# Side-chain replacements in a minibinder against ribosomal protein bS20

The target is small ribosomal subunit protein bS20 from Chloroflexota: MPHSKQAQKQARNAEKRRLRNRAVRSRTKTFITRAERLIFAGEMESAQAAVVESISALDKAAERGIIHPNNAARRKSRLMKKLNRAQASAAEVIEEEVAEAEEGKEEEAGKKEKGK

The starting design is a 90-residue minibinder: PTPAEKRMLRQVLAMMRGAFADYQEEARREIEANGGSPRLKAIAEKYTALLEALMAQAEEAAKAGDLPKAQEAGFQHLQTLNSWEEEADQ

The site is mostly helical. Target F40 offers a hydrophobic surface to binder V12, M15 and M16 on helix 1 and L78 on helix 3. Much of the surrounding surface is charged: helix 1 runs past target R85 and E97, while helix 3 meets target E36, R37, R74, R78 and K82.

All structures, gains, losses and neutral effects described here are computed estimates, not measurements.

## M16E

Putting glutamate at binder position 16 is expected to hurt relative to the start. It still lies against target F40, but the pose shifts and binder M15 loses that ring. A carboxylate is probably a poor partner for this nonpolar surface.

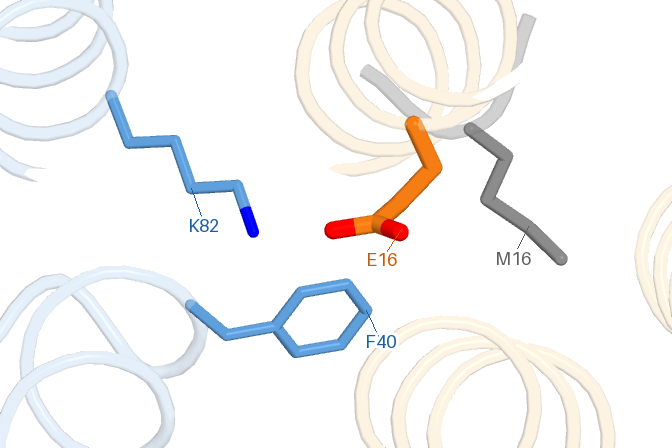
M16E near target F40 and K82, with the old binder overlaid on the new pose (old side chain gray, new orange, target residues blue). Throughout, dashed lines are the polar contacts of just the one model drawn; some don't hold up in repeat predictions, and the text doesn't count them.

## G18E/E85L

This variant is a far poorer predicted binder than the start. Binder G18 had grazed target R85, and binder E85 had formed a salt bridge with target R78. Leucine cannot keep that bridge, but the variant has no reliably modelled position, so the cause stays open.

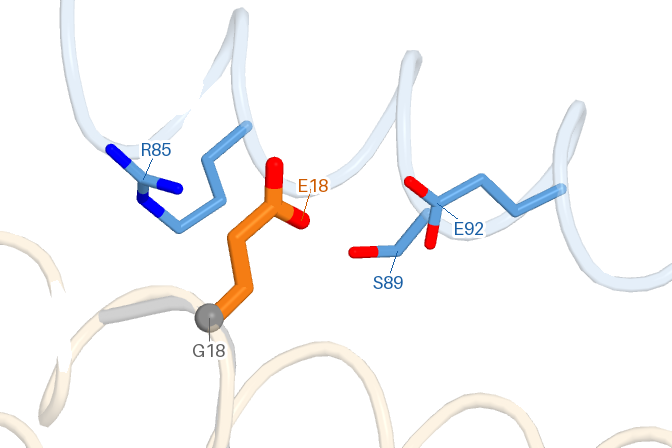
G18E overlaid on the earlier design's pose, with target R85, S89 and E92.

## A19L

Leucine at position 19 of helix 1 is predicted to be advantageous. Alanine scarcely reached target R85, whereas leucine rests against both K82 and R85, probably using the hydrocarbon stems of these basic side chains. A19L is carried forward in the best design so far.

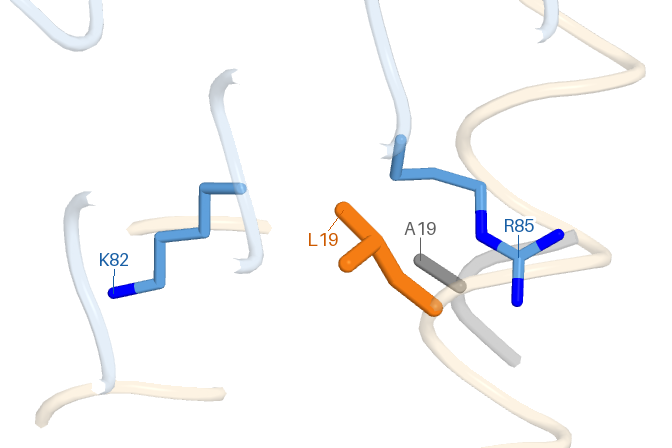
A19L beside target K82 and R85.

## L78K

L78K is inferior by the score to the A19L design. Leucine touched target E36, F40 and K82, but lysine keeps only E36, and binder V12 and M16 also lose F40. The charge seems to disrupt the hydrophobic cluster around that ring.

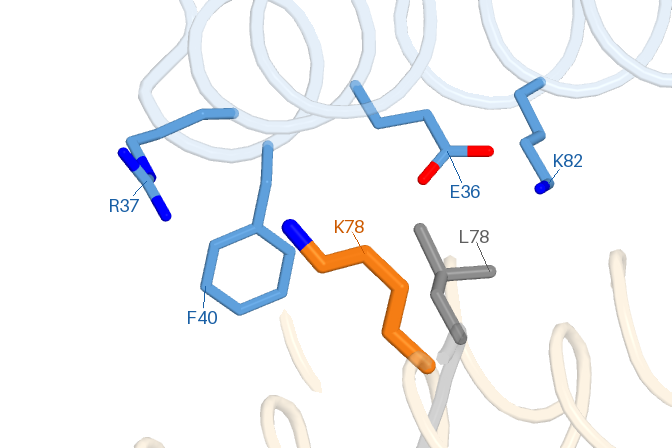
L78K among target E36, R37, F40 and K82.

## E72D

Shortening binder E72 to aspartate is predicted to be tolerated, without improvement. The salt bridge from this helix 3 position to target R37 disappears, suggesting that it contributes little. The best design so far keeps glutamate.

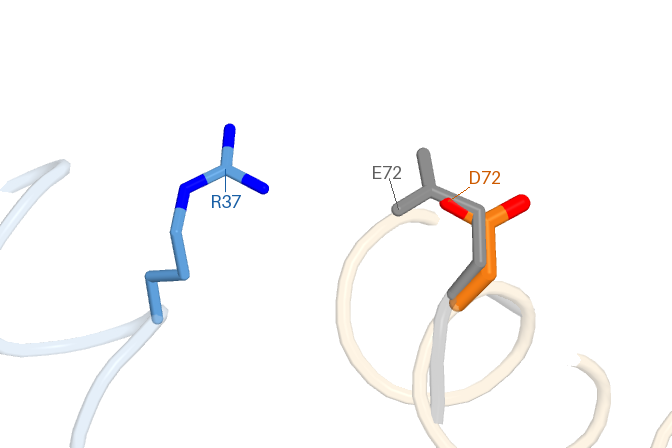
E72D and target R37.

## M15W/G18W

Two tryptophans on helix 1 are expected to hurt badly. W15 keeps methionine's contacts with target I39, F40 and A86 and adds K82 and R85, while W18 lies against target K81 and R85. However, binder L19 and D22 lose their interactions with R85, so the rings may be displacing better partners.

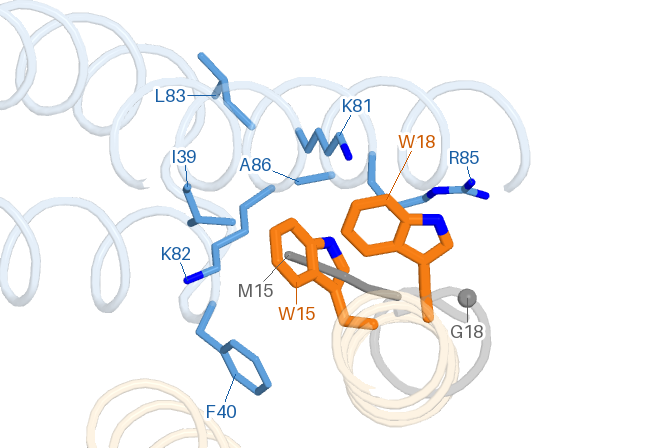
M15W/G18W with target I39, F40, K81, K82, R85 and A86.

## M15F/N82Q

Together these replacements are predicted to be severely damaging. F15 spreads onto target K82 and R85, as tryptophan did. Binder N82 had hydrogen-bonded to both target E36 and K82, and the longer glutamine holds only E36. Aromatic bulk, the lost bond or both could be responsible.

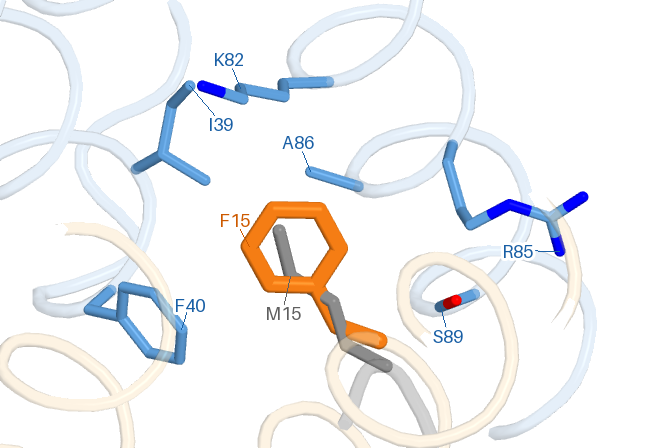
M15F with target I39, F40, K82, R85, A86 and S89.

## L19R

Arginine at position 19 makes a far poorer predicted binder. Where leucine lay against target K82 and R85, no dependable arrangement now emerges. Repulsion between the new positive charge and those basic residues is a likely reason.

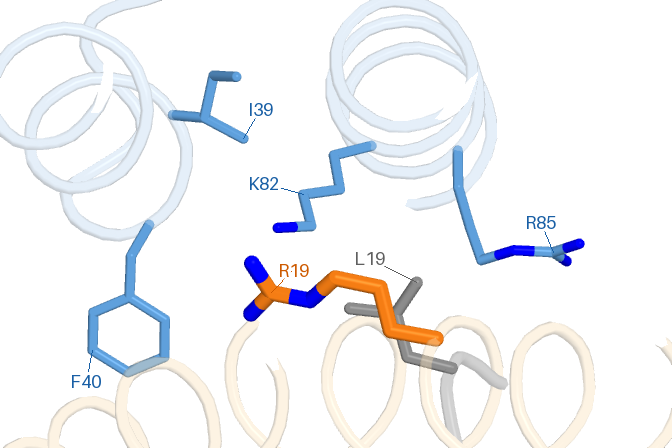
L19R with target I39, F40, K82 and R85.

## F75Q/D89H

This helix 3 pair is expected to hurt. F75 covered target T33, E36 and R37, while glutamine reaches only R37. H89 touches target R74 but lacks aspartate's salt bridges to R74 and R78. The effects of the two losses cannot be separated here.

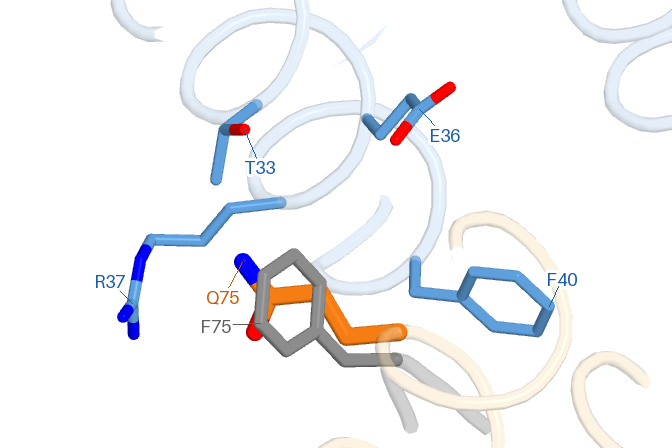
F75Q near target T33, E36, R37 and F40.

## F75Y/L78Y

The double tyrosine variant is inferior by the score. Y75 loses target E36. Y78 retains leucine's partners and adds target I39, which binder M15 gives up. A larger, more polar ring may fit this cluster less well, though either replacement could be at fault.

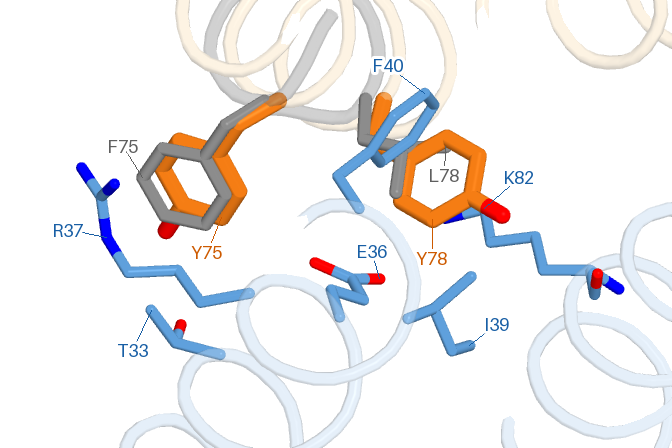
F75Y/L78Y with target T33, E36, R37, I39, F40 and K82.

## Q11W/M16W

Tryptophans at positions 11 and 16 leave the prediction about level. W11 extends glutamine's footprint on target S89 and A90 to F40, G42 and A86, hydrogen-bonding to the A86 backbone, and W16 stays on target F40. Binder M8, V12 and M15 lose contacts, perhaps offsetting the gains. Neither replacement is kept.

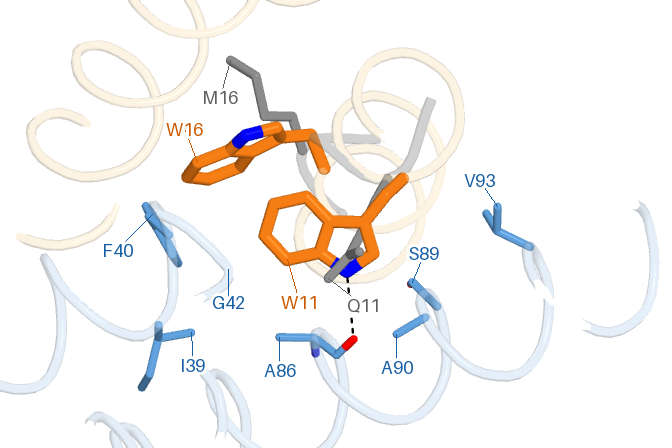
Q11W/M16W with target F40, G42, A86, S89 and A90.

## R7K/L19A

Lysine at position 7 with alanine restored at 19 is predicted to be strongly damaging. K7 preserves arginine's contacts with target V93 and E97, salt bridge included, while A19 gives up the packing against target K82 and R85. Given the result for A19L alone, losing leucine is the likelier cause.

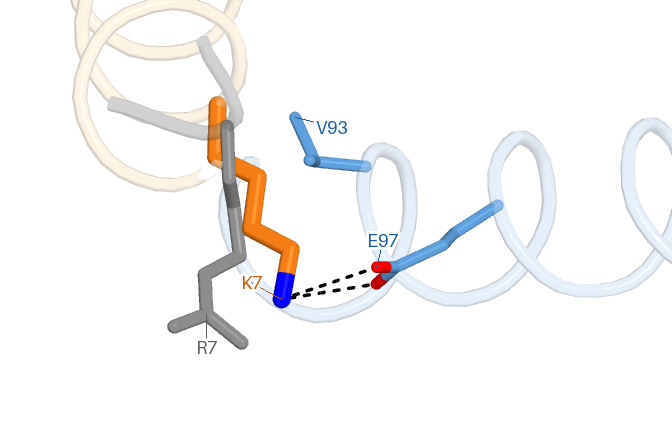
R7K beside target V93 and E97.

## R10Y/Q11M

This helix 1 variant is a poorer predicted binder. Y10 stays on target V93 but loses arginine's salt bridge to E96, and M11 trades target A90 for M44. Removing a positive charge from beside the target's acidic stretch may explain part of the decline.

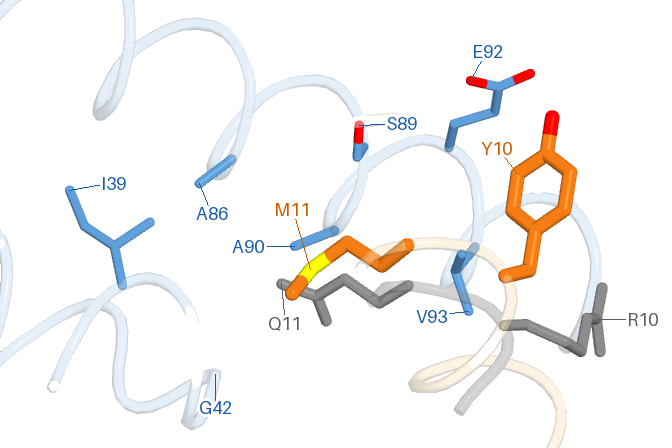
R10Y/Q11M near target S89, A90, E92 and V93.

## Y23F/F75H

These replacements are expected to make little difference. Binder Y23 only brushed target K82, and phenylalanine has no lasting contact. H75 loses target T33 and E36 but stays on R37 and hydrogen-bonds to it, which may compensate. The best design so far is unchanged.

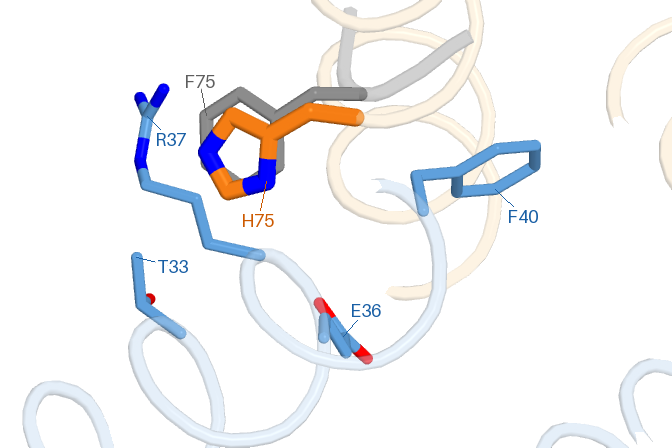
F75H with target T33, E36, R37 and F40.

## M15Q/D89Y

By the score, this variant roughly equals the A19L design, and it is not kept. Q15 loses target I39, retains F40 and A86, and gains a backbone hydrogen bond with S89. Y89 gives up the salt bridges to target R74 and R78, so these appear dispensable, at least in this pairing.

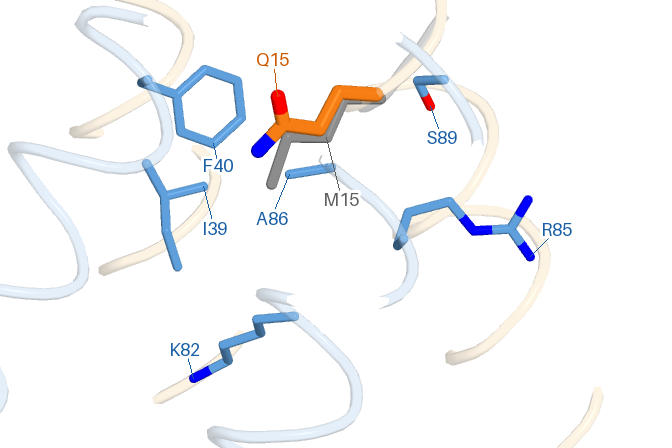
M15Q with target I39, F40, A86 and S89.

## R7T/L50K

This pair is expected to help. T7 hydrogen-bonds to target E97 in place of arginine's salt bridge and leaves V93, while binder R10 takes up a bridge to E97. Position 50, on helix 2, has no stable target contact either way. The rearrangement near E97 may be the reason, but neither replacement is tested alone. Both join A19L.

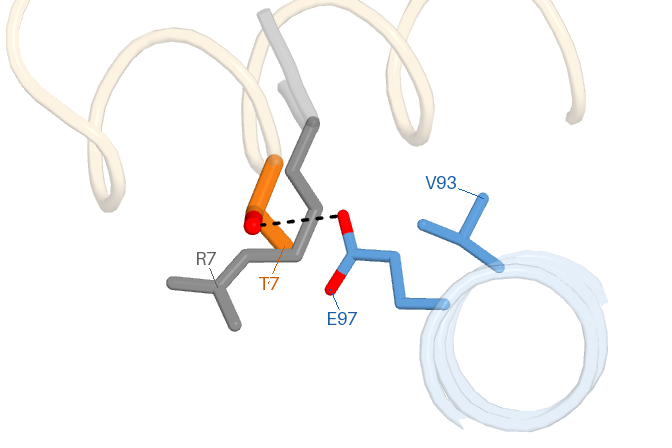
R7T beside target V93 and E97.

## Q11I/A73L

Adding Q11I/A73L gives a better predicted binder, and both are kept. I11 touches target A90 and V93 just as glutamine did, but is plausibly a closer chemical match to these nonpolar residues. Position 73 on helix 3 makes no persistent target contact as alanine or leucine, although an effect within the binder is possible.

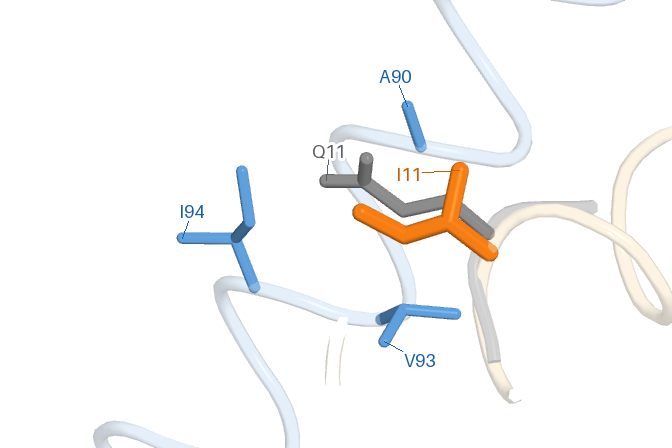
Q11I with target A90, V93 and I94.

## A19L/R7T/L50K/Q11I/A73L

The best design overall is far superior to the start by the score, and its interface is confidently predicted: PTPAEKTMLRIVLAMMRGLFADYQEEARREIEANGGSPRLKAIAEKYTAKLEALMAQAEEAAKAGDLPKAQELGFQHLQTLNSWEEEADQ

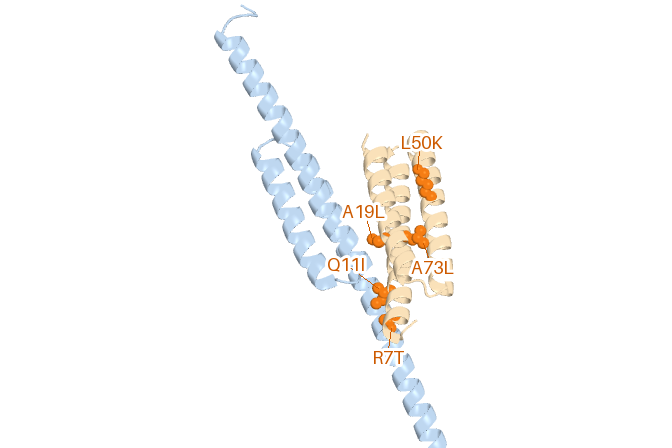
The final complex, with the target pale blue, the binder pale orange and side chains that differ from the start as orange spheres.

## What the target wants from a binder

The predictions favor moderately sized hydrophobic side chains around target F40, supplied by binder V12, M15, M16, L19 and L78. The clearest single gain is leucine at 19, which also covers target K82 and R85. Charges at binder positions 16, 19 and 78 are each expected to hurt. Aromatics at 15 or 78 and replacements of G18 appear only in poorer variants, though always with a second change. Glutamine at 15 and tryptophan at 16 are tolerated in their pairings.

Toward the start of helix 1, the favored design puts nonpolar I11 on target A90 and V93, polar T7 on target E97, and positive R10 among target E96, E97 and E100. On helix 3, it keeps a ring at 75 against target R37, with N82 linking target E36 and K82. Binder D22 and E85 complement the target's basic face, while the salt bridges from binder E72 and D89 seem less important. Bulk that adds contacts at the expense of existing ones brings no predicted benefit.